The target is a DUF6438 domain-containing protein from unclassified Fulvivirgaceae.

Target sequence: MRKTNLLIILISILISCRATKEEIDSDVVISMQKTNCLGNCPVYTIDIYESGLVILDGKENIDKLGEFKIKLSKNELKRLIDLFNAHDFFSFEEKYISNMTDLPTTYLYFADDNRRKRVMDYDGAPESLKKLESEVAKLIQIPNWKKVKRGS

Starting nanobody, with both chains numbered sequentially: QVQLQESGGGLVQAGGSLRLSCAASERTRINYTMGWFRQGPGKEREFAAAIDILLLDTYYADSVKGRFTISRDNDKNTVYLQMNSLKPDDTAVYYCAAGRFLEPDLVRSQGLYDYWGQGTQVTVSS

The two are predicted to dock like this:
Amino acid sequence: MRKTNLLIILISILISCRATKEEIDSDVVISMQKTNCLGNCPVYTIDIYESGLVILDGKENIDKLGEFKIKLSKNELKRLIDLFNAHDFFSFEEKYISNMTDLPTTYLYFADDNRRKRVMDYDGAPESLKKLESEVAKLIQIPNWKKVKRGS
Amino acid sequence: QVQLQESGGGLVQAGGSLRLSCAASERTRINYTMGWFRQGPGKEREFAAAIDILLLDTYYADSVKGRFTISRDNDKNTVYLQMNSLKPDDTAVYYCAAGRFLEPDLVRSQGLYDYWGQGTQVTVSS
Repeated sequence: MRKTNLLIILISILISCRATKEEIDSDVVISMQKTNCLGNCPVYTIDIYESGLVILDGKENIDKLGEFKIKLSKNELKRLIDLFNAHDFFSFEEKYISNMTDLPTTYLYFADDNRRKRVMDYDGAPESLKKLESEVAKLIQIPNWKKVKRGS
Repeated sequence: QVQLQESGGGLVQAGGSLRLSCAASERTRINYTMGWFRQGPGKEREFAAAIDILLLDTYYADSVKGRFTISRDNDKNTVYLQMNSLKPDDTAVYYCAAGRFLEPDLVRSQGLYDYWGQGTQVTVSS
């Protein structure tokens, strides 16, 4: 029993390391970064990979501080990608800015087969872009996020 | 938490080529600008090149433009600096750096790079 438990633990460790490396080696399809503001704005980055891996890096004013991961199903990932295409992501301006100060900035990135773009949303973005930002932000609230251990 | 390790430095004759590598310890750096800075003997550290990891846009100091090429590998955790047509004035310690800023106008600002490597010596002889 002790030898069997040790073997199971070793196999689980190896499988976990391989799965994490393979998922991270895929390309990022969606990324969102939120910056600080004068108030208590959440500061974080969400990276969504073609594999369905999602990495959340919480920096400030967010319940999940540090790095967390979760896996989206193929259908969930497809729904998000379809939403970006339906909102015509590549037609947005590169920057939405104003003379206001002390607002957070949202950087939203999307890539398809041949194009990649990052939109800087400080102020004045259209509602269709805000919808995409909101849909990505909702991922923080889904259950079963797992903390990522950093090896050095 | 990001650790950067440079490699590929050494001694090379003028007109020669050298390729520097910068390996990052963690993959979460995909929302980073990565850059190369250099410090020659008796000089202040200066910008050489930078790359936006996601967009792949590249930026160069005028002194190296056309001779140096910055690039990223397929696994996205290693950045290269290909240095061609090297001159004695390129002699310096070369530092890899990473920052979480995404604005192109800021790539030359050393203070915005949060993580730095230890440096690798490049010596170009006459």

All structures and binding outcomes here are predictions from a modelled interface, not measurements.

Problem: The first design replaces I with L at position 30 in CDR1 and L with I at position 54 in CDR2. How does it compare with the start?

Solution: Predicted binding is weaker, so the start remains the working design. Binder I30 only grazes target D47 and Y49, while L54 packs against target V28 and Y109 and makes a backbone hydrogen bond to target R116. The variant has no reliable pose, and neither replacement can be blamed alone.

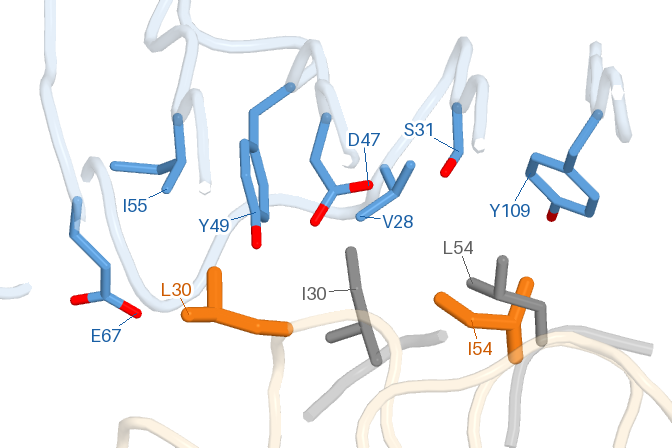
I to L at position 30 and L to I at position 54 near target V28, Y49 and Y109, with old side chains gray, new ones orange and target residues blue. Dashes in these pictures mark polar contacts in a single prediction; the description keeps to bonds found in a majority of the models.

Problem: What does L to V at position 54 do alone?

Solution: It is expected to hurt and is dropped. The new pose is uncertain, but the shorter valine may not reach across target V28 and Y109 as leucine does.

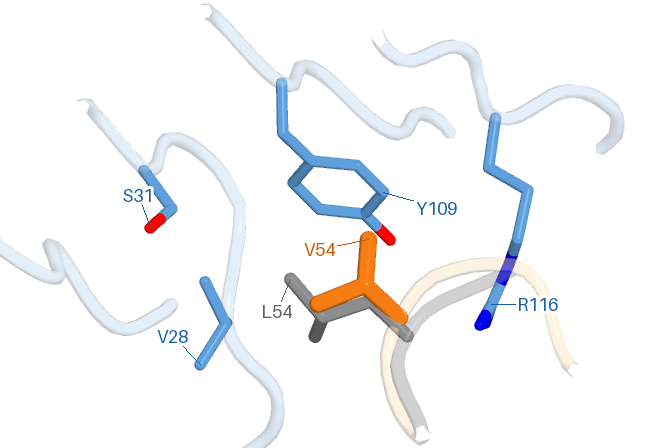
L to V at position 54, with target V28, Y109 and R116.

Problem: Further along CDR2, what follows from L to D at position 55 with L to I at position 56?

Solution: Computed binding goes down, and both leucines stay. Binder L55 rests against target Y109, R116, K117 and R118, whereas L56 just brushes target R116. Aspartate might seem suited to those basic residues, but the variant cannot be placed with confidence, so nothing shows that a salt bridge forms.

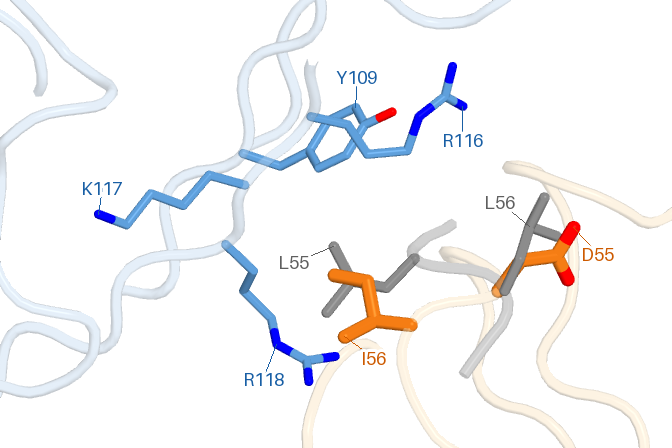
L to D at position 55 and L to I at position 56, with target Y109, R116 and R118.

Problem: How does L to R at position 55 fare?

Solution: The predicted effect is strongly negative, and the working design stands. No dependable pose emerges, but a positive charge beside target R116, K117 and R118 plausibly brings repulsion.

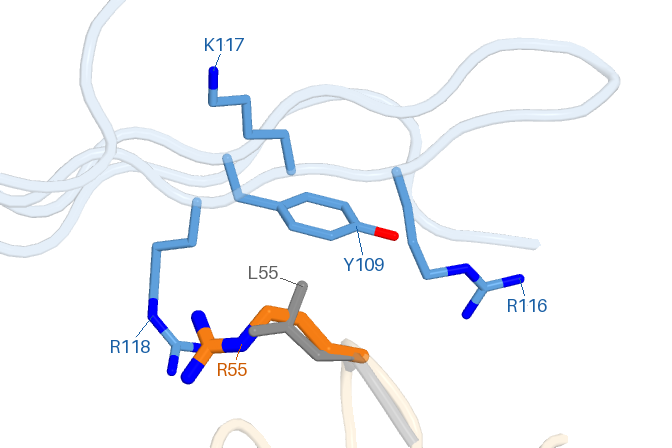
L to R at position 55, laid onto the earlier pose beside target R116, K117 and R118.

Problem: What happens with D to K at position 52 and L to A at position 55, both in CDR2?

Solution: Predicted binding is much weaker, so neither is kept. Binder D52 forms a salt bridge with target R118, and lysine would turn that into a meeting of like charges. Alanine also removes most of the L55 side chain. The pose is unresolved, and this design cannot separate the two effects.

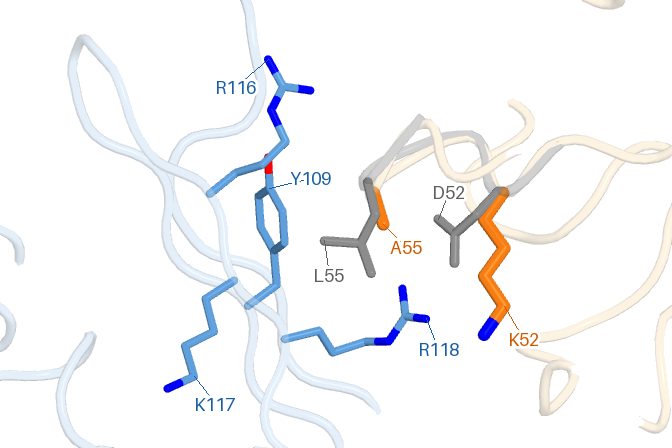
D to K at position 52 and L to A at position 55, laid onto the earlier pose near target Y109 and R118.

Problem: What is the effect of L to G at position 55?

Solution: Computed binding goes down, and leucine is retained. Glycine has no side chain to set against target Y109 and the basic stretch, and it makes a backbone more flexible. A loosened CDR2 is one possible cause, though there is no trustworthy pose to confirm it.

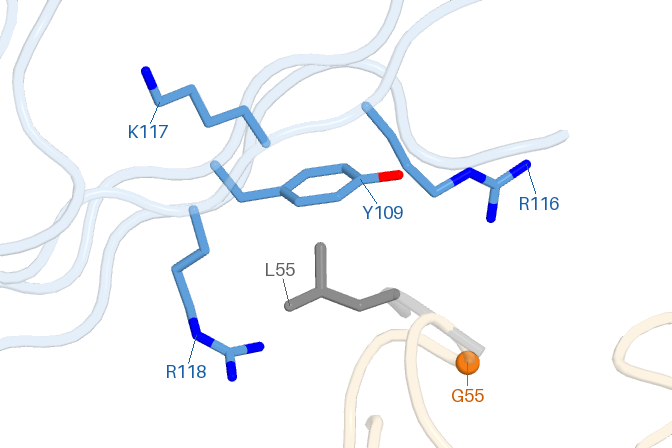
L to G at position 55, overlaid on the earlier pose with target Y109, R116 and R118.

Problem: A design pairs R to S at position 29 in CDR1 with L to Y at position 102 in CDR3. What results?

Solution: Predicted binding is much stronger, and this becomes the working design. Binder R29 has no stable contact, whereas S29 hydrogen-bonds to target R150. Y102 keeps leucine's packing against target Y107 and R118 and adds a backbone hydrogen bond to target Q33.

The pose also shifts. Binder T28 and N31 gain contacts with target Y49, and binder Y32 with target D47, while binder E26 loses its salt bridge to target R150. Removing a positive charge near that arginine may help, as may an aromatic ring beside target Y107 and R118, but neither replacement is tested alone.

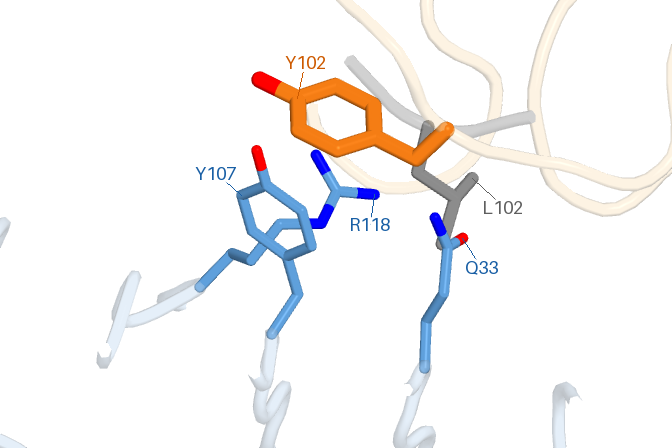
L to Y at position 102 with target Q33, Y107 and R118, the old binder laid onto the new pose.

Problem: With S29 and Y102 in place, what does Y to H at position 32 in CDR1 do?

Solution: It is expected to help and is carried forward. Binder Y32 hydrogen-bonds to target S31 and D47 and lies against target T45 and D47, while H32 keeps only the hydrogen bond to D47. Elsewhere, target R150 loses its contacts with binder Y115 but regains the salt bridge with binder E26 and forms a backbone hydrogen bond with binder Q1. The local contacts do not explain the gain, though this rearrangement may contribute.

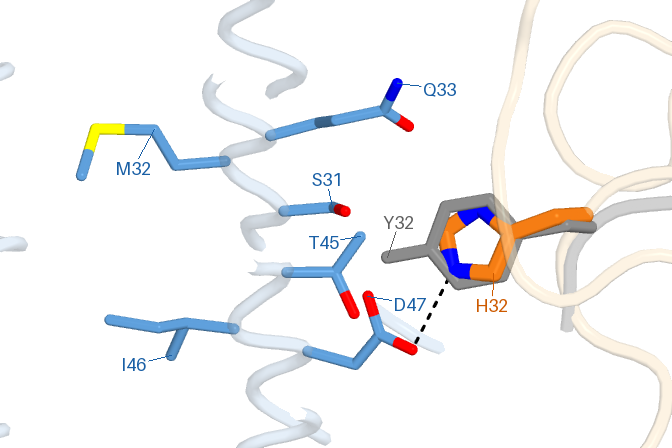
Y to H at position 32, with target S31, T45 and D47.

Problem: In CDR3, how do R to G at position 100 and F to N at position 101 fare together?

Solution: Computed binding goes down sharply, and the pair is discarded. Binder R100 forms a salt bridge with target D57, and F101 spreads over target Q33, V43, Y44, T45 and K59. G100 and N101 hardly reach the target. Losing a charge pair and a broad aromatic contact together probably explains the drop.

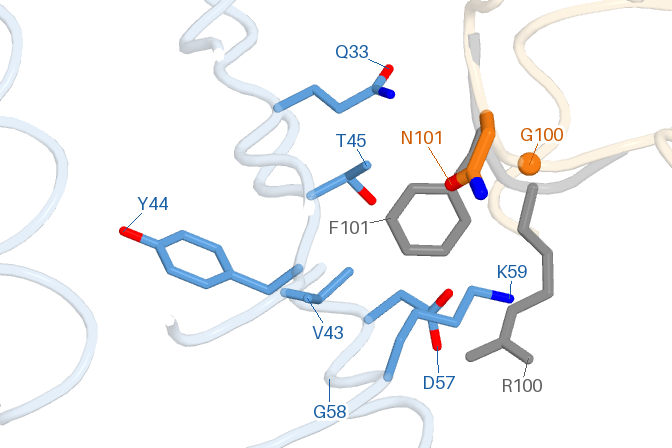
R to G at position 100 and F to N at position 101, with target V43, T45, D57 and K59.

Problem: Consider L to E at position 54, L to M at position 55, F to Y at position 101 and Y to R at position 102. What is their joint effect?

Solution: The predicted effect is strongly negative, so none is adopted. No clear pose is found. Glutamate would put a charge against nonpolar target V28, and arginine would put a like charge beside target R118, which binder Y102 packs against and hydrogen-bonds to. Either could contribute.

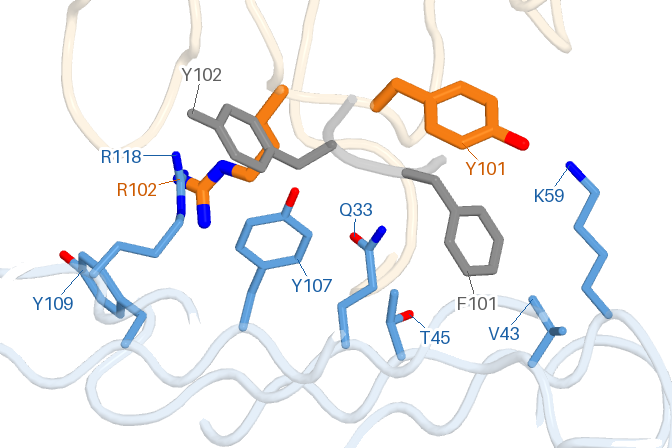
F to Y at position 101 and Y to R at position 102, laid onto the earlier pose near target Q33, Y107 and R118.

Problem: What about R to K at position 27 in CDR1, with L to V at position 54, L to Y at position 55 and Y to I at position 102?

Solution: Predicted binding is weaker, and the working design is unchanged. In a shifted pose, binder K27 preserves the salt bridge to target D27, and CDR1 picks up target I24. However, binder V54 loses target V28, Y55 trades leucine's packing for a hydrogen bond to the backbone of target R118, and binder E26 lets go of target R150. I102 still contacts target Q33 and Y107. The new contacts apparently do not repay the losses.

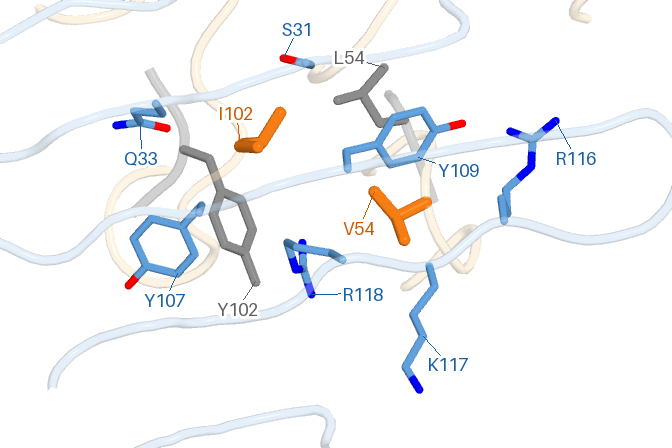
L to V at position 54 and Y to I at position 102, with target Q33, Y107, Y109 and R118.

Problem: How does a design fare with S to G at position 29, L to Y at position 54, R to K at position 100 and Y to H at position 102?

Solution: The set is expected to hurt badly and is dropped. Tyrosine may be too bulky for leucine's place by target V28 and Y109, and lysine may not reproduce arginine's pairing with target D57. Without a reliable pose, these remain guesses.

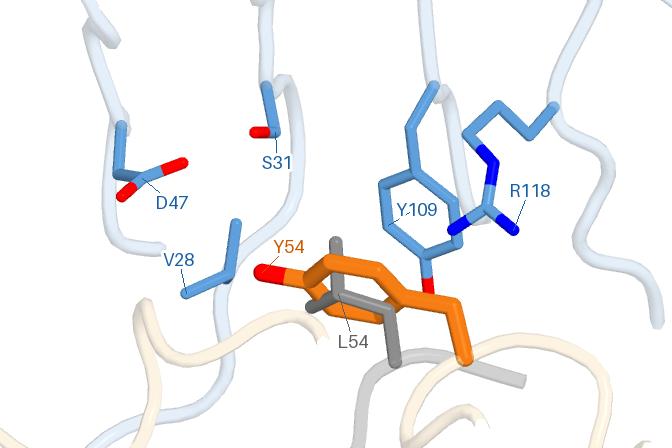
L to Y at position 54, with target V28, S31 and Y109.

Problem: What comes of L to F at position 55, R to Q at position 100, Y to E at position 102 and, also in CDR3, P to F at position 104?

Solution: Computed binding goes far down, and nothing is kept. Neutral glutamine cannot form the salt bridge to target D57, and glutamate has no ring to lay against target Y107, which binder P104 only skims. The variant's placement is uncertain, so no single cause can be assigned.

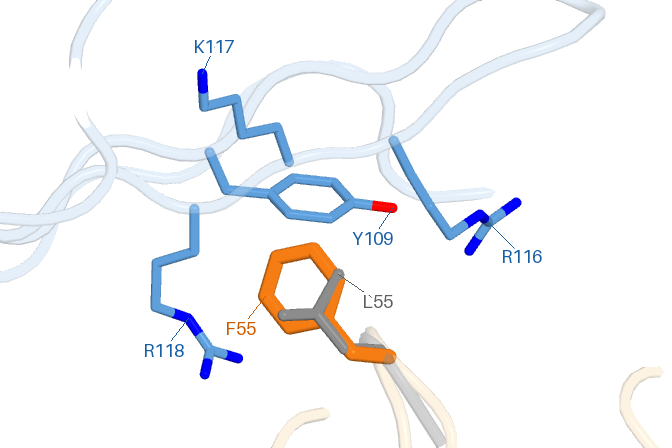
L to F at position 55, laid onto the earlier pose with target Y109, R116 and R118.

Problem: What does F to W at position 101 do by itself?

Solution: Predicted binding is about the same, so the working design keeps F101. Both rings cover target Q33, V43, T45 and K59, with tryptophan exchanging target Y44 for T35. This surface seems to accept either aromatic side chain.

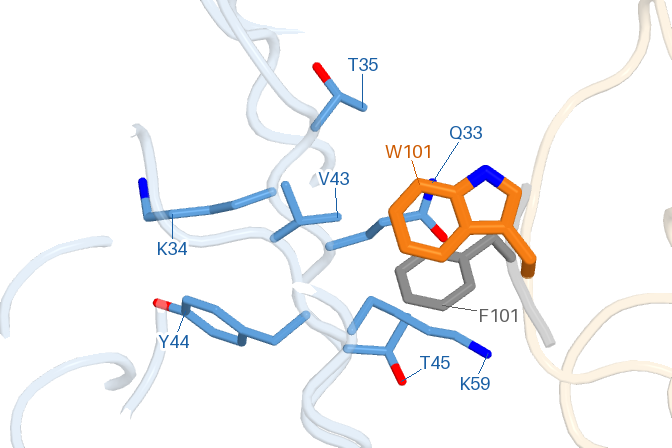
F to W at position 101, with target Q33, T35, V43 and Y44.

Problem: A design combines L to A at position 55, L to R at position 56 and, in CDR3, G to V at position 99 and F to W at position 101. How does it compare?

Solution: The predicted effect is positive, and all four enter the working design. Binder A55 gives up most of leucine's packing, while R56 newly lies against target R116 despite their like charges. Position 99 has no lasting target contact before or after, and W101 touches the same residues as when tried alone.

Elsewhere, binder N31 gains packing with target V28, H32 with target D47, and L54 gains a backbone hydrogen bond to target Y109. The loops may settle into a better fit. Since tryptophan alone is neutral, the gain probably involves the other replacements, but none is isolated.

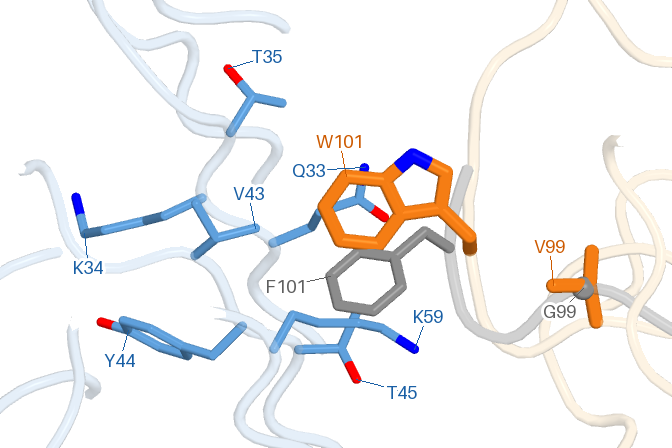
G to V at position 99 and F to W at position 101, with target Q33, T35, V43 and K59.

Problem: What follows from R to M at position 27, A to Y at position 55, R to F at position 100 and Y to I at position 102?

Solution: Predicted binding is much weaker, and the set is rejected. Binder R27 forms a salt bridge with target D27, and R100 now pairs with target D57 and E67. Nonpolar side chains cannot keep these links, which may explain the loss, although the variant has no dependable pose.

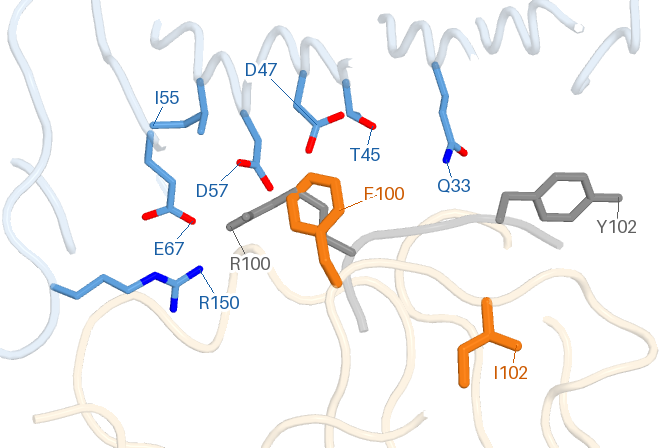
R to F at position 100 and Y to I at position 102, with target Q33, D57 and E67.

The best design overall carries S29, H32, A55, R56, V99, W101 and Y102. Its interface is modelled with confidence, and its predicted binding is much stronger than that of the start.

Final sequence: QVQLQESGGGLVQAGGSLRLSCAASERTSINHTMGWFRQGPGKEREFAAAIDILARDTYYADSVKGRFTISRDNDKNTVYLQMNSLKPDDTAVYYCAAVRWYEPDLVRSQGLYDYWGQGTQVTVSS

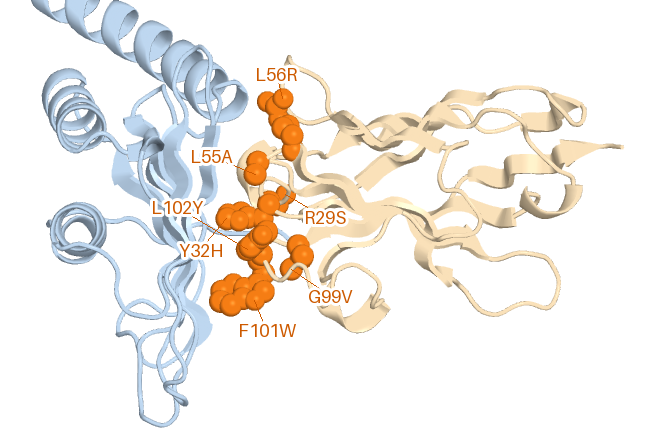
The final complex, with the target pale blue, the binder pale orange and side chains that differ from the start as orange spheres.

The predictions favor a binder that combines charge pairing with packing across all three loops. In CDR3, they favor arginine at position 100 for target D57 and E67, an aromatic F or W at 101 over target V43 and T45, and tyrosine at 102 against target Y107 and R118. The tyrosine's benefit is seen only together with serine at 29.

In CDR1, the favored design pairs E26 with target R150 and R27 with target D27. It also sets T28 against target Y49 and I55 and offers hydrogen bonds from N31 and H32 to target D47, with histidine preferred to tyrosine at 32. In CDR2, it keeps an acid at 52 for target R118 and leucine at 54 for target V28 and Y109. Position 55 takes leucine, or alanine in the company of R56, V99 and W101.

The clearest things to avoid, each tested alone, are valine at 54 and arginine or glycine at 55. Designs with several replacements also argue, less directly, against reversing the charge at 52, removing arginine at 100, or giving up the aromatic ring at 101 or the tyrosine at 102.